# Mutating a nanobody against the UPF0310 protein CWM47_31960

A glutamate on a helix of CWM47_31960, a UPF0310 protein from Cytophagaceae, meets three nanobody residues at once: one pairs with its charge, one lies against it, and one hydrogen-bonds to its backbone. That is where our 114-residue starting design sits, with further contacts on nearby strands and loops.

Target sequence: MAKTTKYFLISASRDHVLKGVEGGFVQAGHGRRDLVSKLSKGDWIVLYSAKDEYEGGKPLQKFTALGQVTDEEPYQPDAAENFKPYRRAVAFQEATETEIRPLLEQLYFMKNTKSWGLYLISGFRELSKADFDVIQAAMK

Starting nanobody: QVQLVESGGGLVQAEGSLRLSCLVSGDEFKNHVVGWYRQAPGKQREFVARINGLGLTRYADSVRGRFTISKDNSKKTLYLQMGSLQPEDTAVYYCRLRGGKDYWGQGTQVTVSS

Structure prediction before any mutation:
Amino acid sequence: MAKTTKYFLISASRDHVLKGVEGGFVQAGHGRRDLVSKLSKGDWIVLYSAKDEYEGGKPLQKFTALGQVTDEEPYQPDAAENFKPYRRAVAFQEATETEIRPLLEQLYFMKNTKSWGLYLISGFRELSKADFDVIQAAMK
Amino acid sequence: QVQLVESGGGLVQAEGSLRLSCLVSGDEFKNHVVGWYRQAPGKQREFVARINGLGLTRYADSVRGRFTISKDNSKKTLYLQMGSLQPEDTAVYYCRLRGGKDYWGQGTQVTVSS
Repeated sequence: MAKTTKYFLISASRDHVLKGVEGGFVQAGHGRRDLVSKLSKGDWIVLYSAKDEYEGGKPLQKFTALGQVTDEEPYQPDAAENFKPYRRAVAFQEATETEIRPLLEQLYFMKNTKSWGLYLISGFRELSKADFDVIQAAMK
Repeated sequence: QVQLVESGGGLVQAEGSLRLSCLVSGDEFKNHVVGWYRQAPGKQREFVARINGLGLTRYADSVRGRFTISKDNSKKTLYLQMGSLQPEDTAVYYCRLRGGKDYWGQGTQVTVSS
């Protein structure tokens, strides 16, 4: 069965994104299984960070990472941990953090909105390939 | 598909050094997270060190400063250089690759005598 590669934007604070990059994983919605279960092996993700830190952070408004999902199904951290978010394995690519504001007029999913910041706060979204390509090119 | 084979374990005196190797067969090595875990008798398997496709490393607090993880993508080999070994480092050491699936080696025994 042939599958079509999909593209997703996932929002998380920069500090959480960087932990995921180091560990080769992504979480969504603070560890929700149903969200990360929408990802399939080979899908692309881009991480957007409205803030640099989860608690008390300052505005950042940058795309902070991108990569490709490598596993077939969600997993959880090792059994000894108290917090057991659902994750997907991700092969993160070398990428430059990139401000969203210069790209807003090129992004179809942001067309005609002045509320773009609020739109991205609760972020797990599928992107068109065209929108993903704009972001990926800007991140290098 | 993917097979991991550890080597380099053995018996070593306290304060000694040992270098473990893990040969990975298959195409998934370069861009995936690879690492080392260990299991002492009667204990749960615990994380030791990992390295991702970008070269970023992480270590368990108990080994930071004493162990060094590295890899050679051309040889598809993951390494663990273990220094200042203590008896509590005695365990079976396992290589792990987190790629399309979760792959583990068979393990290599490290025994540190006092």

All structures and binding outcomes here come from computation, not measurement. Numbering runs sequentially along each chain, with no antibody scheme.

The glutamate is target Glu22, and its charge partner is the nanobody's Arg50 in CDR2. Mutations are always in the nanobody, and each variant is built on and compared with the baseline, the best design so far.

## Arg58Ser/Arg98Met

Arg58 in CDR2 rests against target Glu22, and Arg98 in CDR3 against target Tyr75. In the presence of both mutations, predicted binding appears diminished. No reliable pose emerges. Losing two positive charges beside an acidic surface may be the cause.

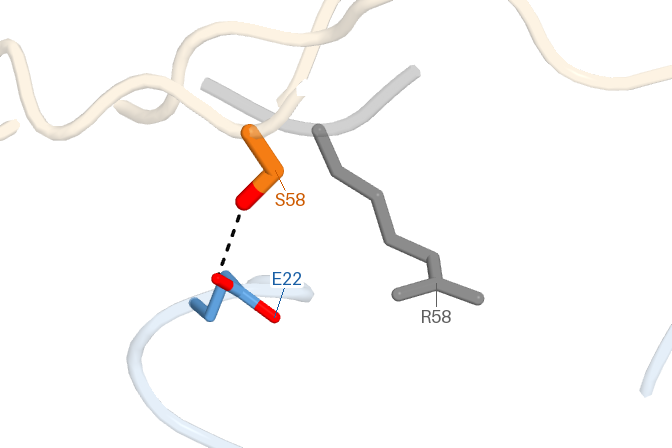
Arg58Ser beside target Glu22, with the old side chain in gray, the new one in orange and the target in blue. Dashes in these pictures mark polar contacts in a single prediction; only those that persist from model to model count as bonds in the text.

## Arg96Gly/Gly99Lys

In CDR3, Arg96 grazes target Asp78, while Gly99 brushes target Thr70, Asp71 and Ala89. Given these mutations, the model would expect much diminished binding. The placement becomes uncertain, so the contacts cannot tell us which change matters.

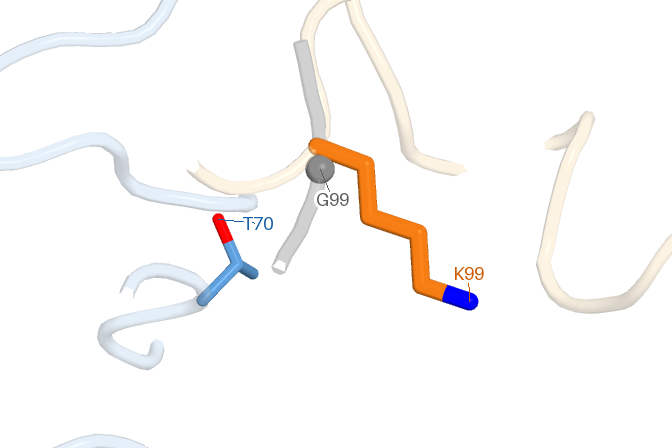
Gly99Lys near target Thr70.

## Arg58Gln/Gly100Tyr

Arg58 lies on target Glu22, and Gly100 in CDR3 shares a backbone hydrogen bond with target Thr70. For this variant, we'd expect binding far weaker than the baseline's. There is no dependable pose. Glutamine keeps much of arginine's length but not its charge, though the tyrosine could equally be responsible.

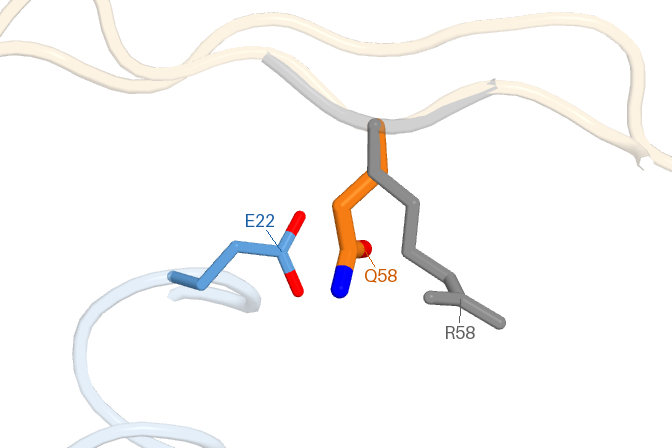
Arg58Gln near target Glu22, laid onto the baseline's pose.

## Leu54Tyr/Gly100Lys

Leu54 in CDR2 nestles against target Phe92, Gln93 and Glu94, and Gly100 holds the backbone of target Thr70. With both replaced, modelled binding appears greatly diminished. The nanobody finds no convincing position. Tyrosine may be too bulky for leucine's spot, but its effect is not isolated.

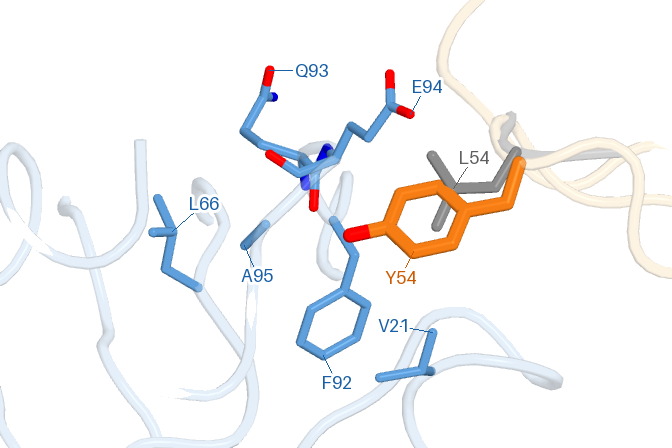
Leu54Tyr near target Phe92, Gln93 and Glu94, laid onto the baseline's pose.

## Arg98Ser/Gly100Tyr

This pair changes the residues touching target Tyr75 and Thr70, respectively. The model would expect a large drop in binding. The pose is again unresolved. Serine plausibly lacks the reach to lie along the target's aromatic ring as arginine does.

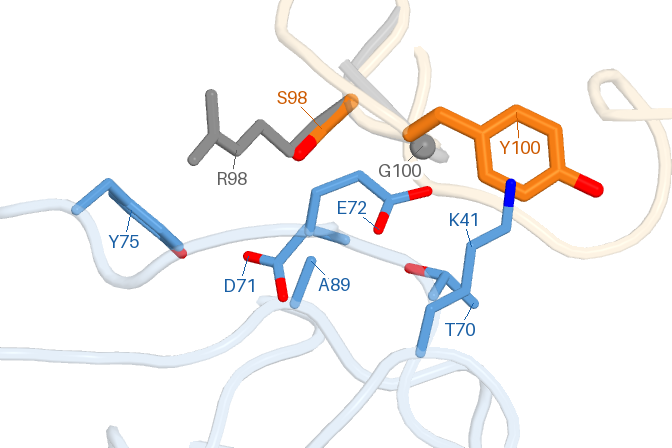
Gly100Tyr and Arg98Ser near target Thr70, Glu72 and Tyr75, laid onto the baseline's pose.

## Asn52Ser/Gly99Tyr

Asn52 in CDR2 hydrogen-bonds to the backbone of target Val21 and Glu22, while Gly99 only skims the surface around target Thr70. We'd expect this variant to bind more weakly than the baseline. No trustworthy pose is available. Serine may fall short of the target backbone, or tyrosine may crowd CDR3.

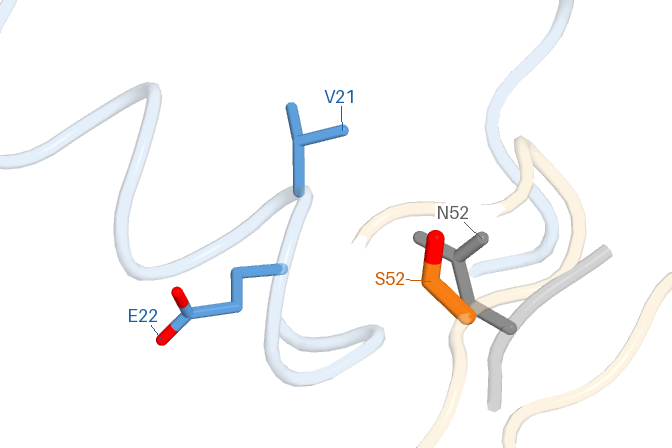
Asn52Ser near target Val21 and Glu22.

## Leu56Ile/Thr57His

Both CDR2 residues make only glancing contact, Leu56 with target Val21 and Glu22, and Thr57 with that same glutamate. In the presence of these mutations, predicted binding appears enhanced, and the variant becomes the baseline.

Ile56 now packs against target Glu22, while His57 has no consistent contact. Asn52 loses its hydrogen bond to the glutamate but keeps the one to target Val21. Isoleucine branches nearer the backbone than leucine and may fit the glutamate's carbon stem better, although neither mutation is tested alone.

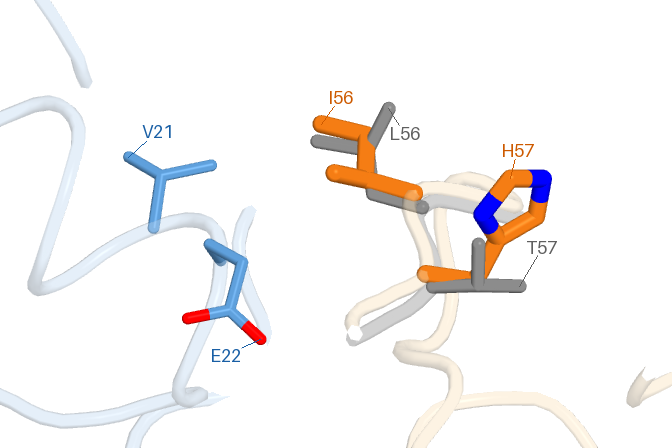
Leu56Ile and Thr57His beside target Val21 and Glu22.

## His32Asn

His32 in CDR1 leans on target Thr70 without hydrogen-bonding to it. Given His32Asn, the model would expect greatly improved binding, so it joins Ile56 and His57 in the baseline.

Asn32 keeps the packing and adds a hydrogen bond to target Thr70. Gly100 also gains a backbone hydrogen bond with target Glu72. The small amide probably meets the threonine at a better angle than the histidine ring, letting CDR3 settle alongside. With only one mutation, the credit is clear.

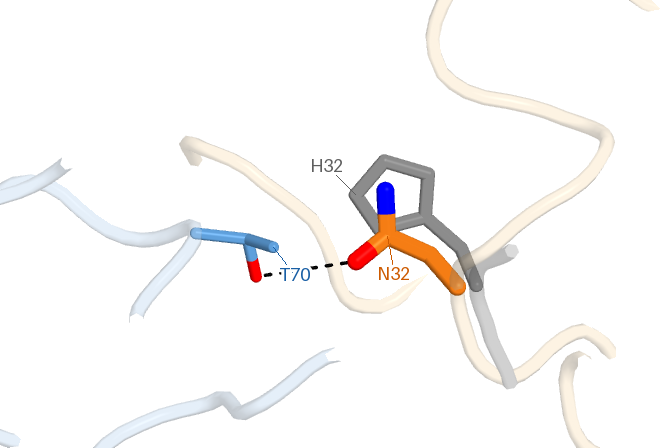
His32Asn beside target Thr70.

## Leu54Asn/Gly99Ala

Leu54 covers target Phe92 through Glu94, and Gly99 had only light contacts around target Thr70 at the start. For this variant, we'd expect much weaker binding than the baseline's. It has no reliable pose. Asparagine is a polar stand-in for a greasy side chain, and even alanine restricts backbone shapes that glycine allows, so either could hurt.

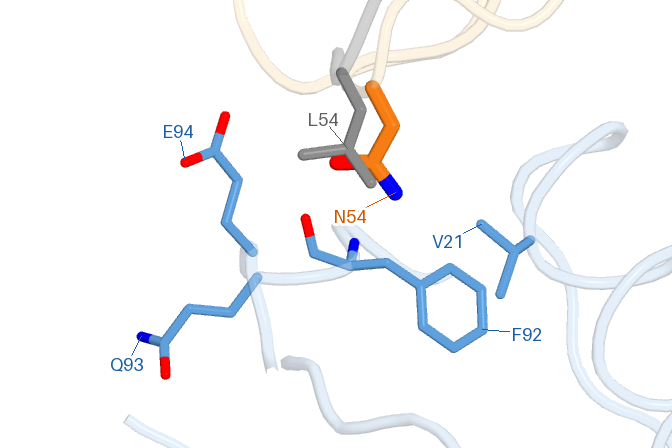
Leu54Asn near target Val21, Phe92, Gln93 and Glu94.

## Arg58Phe/Gly100Asn

Arg58 still rests on target Glu22, and Gly100 now bonds to the backbone of target Glu72. With these mutations, computed binding appears sharply diminished. The placement is uncertain. Phenylalanine offers the glutamate no countercharge, which may be part of the reason.

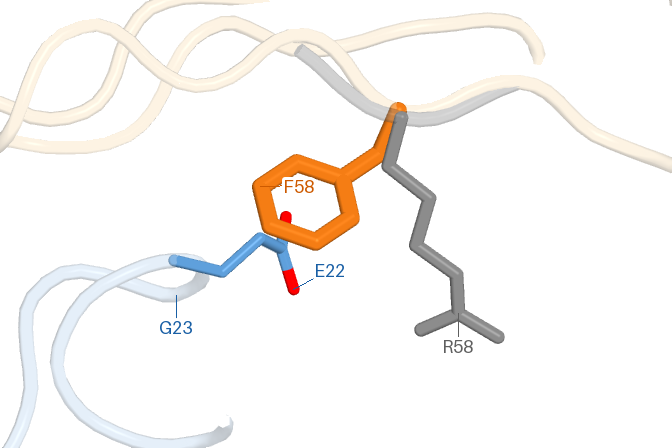
Arg58Phe near target Glu22 and Gly23, laid onto the baseline's pose.

## Asn52His/Gly100Gln

Both original residues hydrogen-bond to target backbone, Asn52 at Val21 and Gly100 at Glu72. Given this pair, the model would expect far poorer binding. No clear pose results. The larger side chains may disturb these closely spaced bonds.

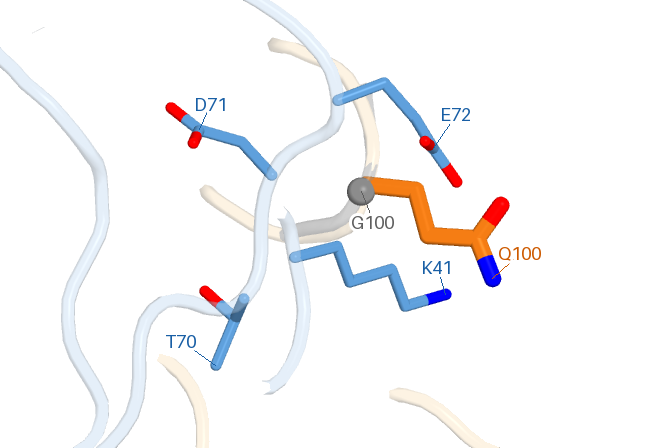
Gly100Gln near target Lys41, Thr70, Asp71 and Glu72.

## Asn52Ser/Lys101Arg

Asn52 holds the backbone of target Val21, while Lys101 in CDR3 has no lasting contact. We'd expect this variant to bind far more weakly than the baseline.

Ser52 only brushes target Val21 and Glu22, and Arg101 also stays unengaged. Asn32 loses both its hydrogen bond and its packing with target Thr70, and Gly100 loses its bond to target Glu72. Position 52 is the likelier cause, since it had a bond to lose.

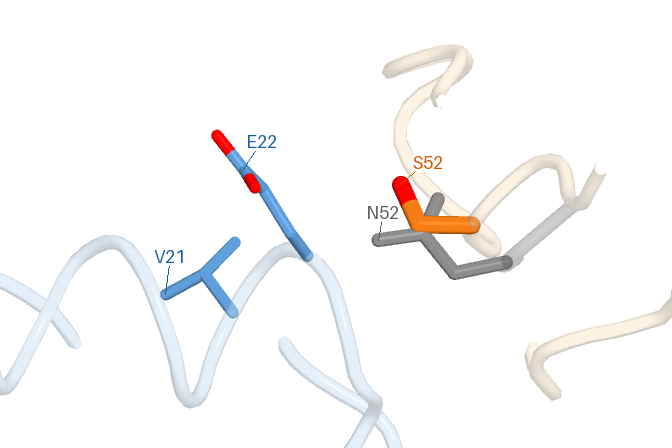
Asn52Ser beside target Val21 and Glu22.

## Asn52Ser

Here the residue bonded to target Val21 changes alone. In the presence of Asn52Ser, predicted binding appears greatly diminished.

Serine again makes only faint contact. Asn32 no longer packs on target Thr70, and the Gly100 bond to target Glu72 disappears. This mutation is therefore sufficient for a large predicted loss. Asparagine's reach seems to anchor CDR2 in a way that also positions the other loops.

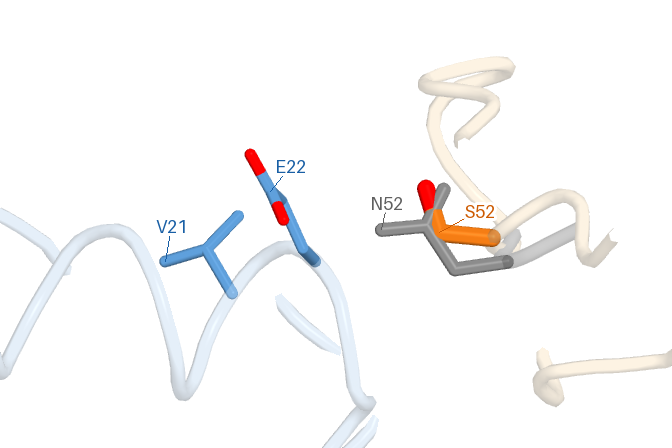
The single mutation Asn52Ser near target Val21 and Glu22.

## Arg98Tyr

In this baseline, Arg98 lies against target Tyr75 and forms a salt bridge with target Asp71. Given Arg98Tyr, the model would expect binding to fall steeply.

Tyr98 keeps no steady contact, and both the Asn32 packing and the Gly100 backbone bond are lost. Arginine probably suits this spot because its flexible, charged side chain can serve an aromatic ring and an acid together.

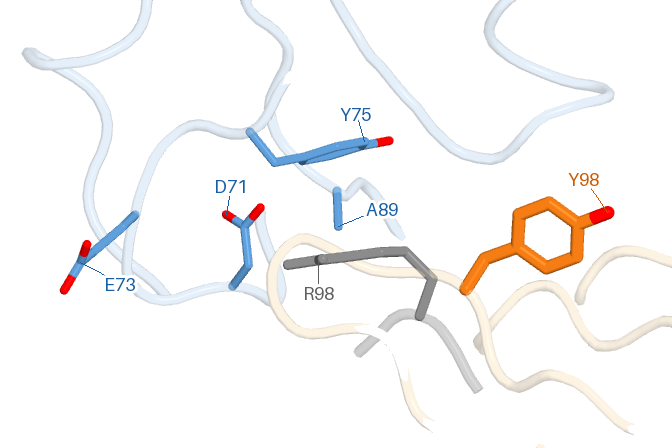
Arg98Tyr near target Asp71, Glu73, Tyr75 and Ala89.

## Asn32Gly/Asn52Arg

These asparagines hydrogen-bond to target Thr70 and Val21, respectively. For this variant, we'd expect binding far below the baseline's. No credible pose remains. Glycine has no side chain to bond with, and arginine is probably too long to reproduce the asparagine's geometry.

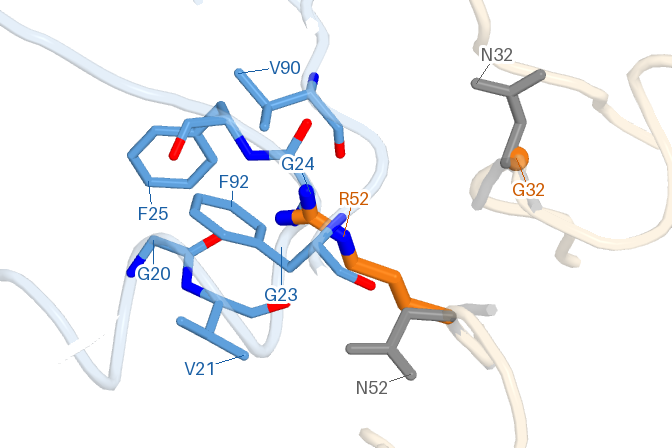
Asn52Arg and Asn32Gly, with target residues including Val21, Gly23 and Phe92, laid onto the baseline's pose.

## Arg58Lys/Gly100Phe

Arg58 touches target Glu22, and Gly100 reaches target Glu72 through its backbone alone. With both mutations, modelled binding appears enhanced, and both enter the baseline.

Lys58 preserves the contact and the positive charge. Phe100 keeps the backbone bond and adds packing against target Lys41, Asp71 and Glu72, plausibly by covering the carbon portions of these charged residues. That extra surface is the likely benefit, though it is not isolated. Position 100 evidently has room for a ring, so bulk alone is a poor explanation for the earlier Gly100Tyr results.

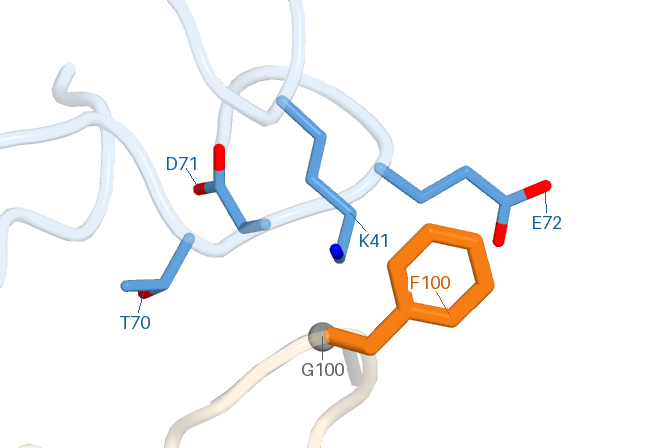
Gly100Phe beside target Lys41, Thr70, Asp71 and Glu72.

## Asn32Tyr/Phe100Ile

Asn32 bonds to and packs on target Thr70, while Phe100 spans target Lys41, Asp71 and Glu72. Given these replacements, the model would expect much diminished binding.

Tyr32 still touches the threonine but loses the hydrogen bond. Ile100 keeps contact with target Lys41 and Glu72, but gives up target Asp71 and the backbone bond. Arg98 gains contact with target Ala89, apparently too little to offset two lost hydrogen bonds.

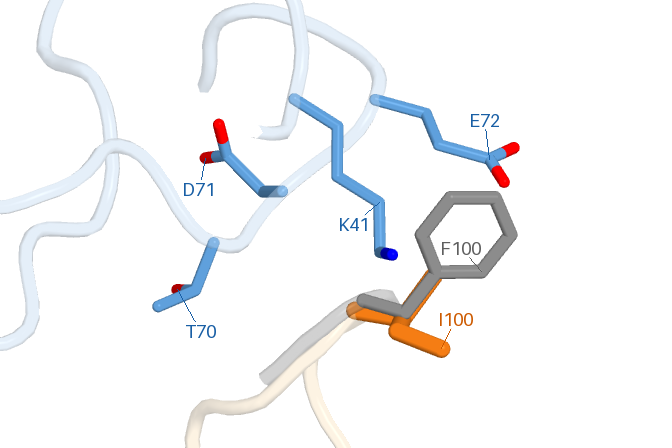
Phe100Ile near target Lys41, Thr70, Asp71 and Glu72.

## Leu54Ile/Ile56Lys

Leu54 sits on target Phe92 through Glu94, and Ile56 on target Glu22. For this variant, we'd expect far weaker binding than the baseline's.

The pose shifts. Ile54 only grazes its neighbors, and Lys56 makes no stable contact despite the nearby acid. Shape seems to matter here, beyond hydrophobicity or opposite charge.

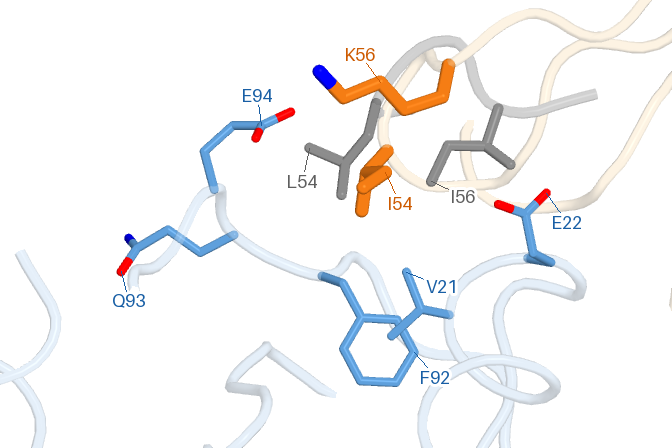
Leu54Ile and Ile56Lys near target Val21, Glu22, Phe92, Gln93 and Glu94.

## What this target wants

The best design carries His32Asn/Leu56Ile/Thr57His/Arg58Lys/Gly100Phe. It is predicted to bind far better than the start, with a confidently modelled interface.

Final nanobody: QVQLVESGGGLVQAEGSLRLSCLVSGDEFKNNVVGWYRQAPGKQREFVARINGLGIHKYADSVRGRFTISKDNSKKTLYLQMGSLQPEDTAVYYCRLRGFKDYWGQGTQVTVSS

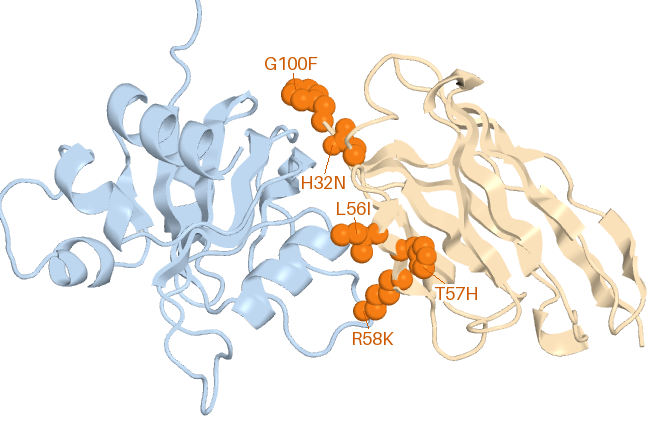
The final complex, with the target in pale blue, the nanobody in pale orange and the mutated side chains as orange spheres.

The predictions favor asparagine at nanobody positions 32 and 52, hydrogen-bonding to target Thr70 and the backbone of target Val21, and Arg98 against target Tyr75. Single mutations support all three.

Around target Glu22, they favor the Arg50 salt bridge, which is never varied, along with Ile56 for packing and a long, positive side chain at 58. Leu54 covers target Phe92 through Glu94. In CDR3, Arg96 pairs with target Asp78, and Phe100 combines broad packing with a backbone bond to target Glu72.

The predictions argue against shortening Asn52 or trading Arg98 for tyrosine. Variants that neutralize position 58 or replace Leu54, Arg96 or Gly99 also fare poorly, though always with a second mutation that may share the blame. Although the site is acidic, the models favor positive charge only where the side chain also fits.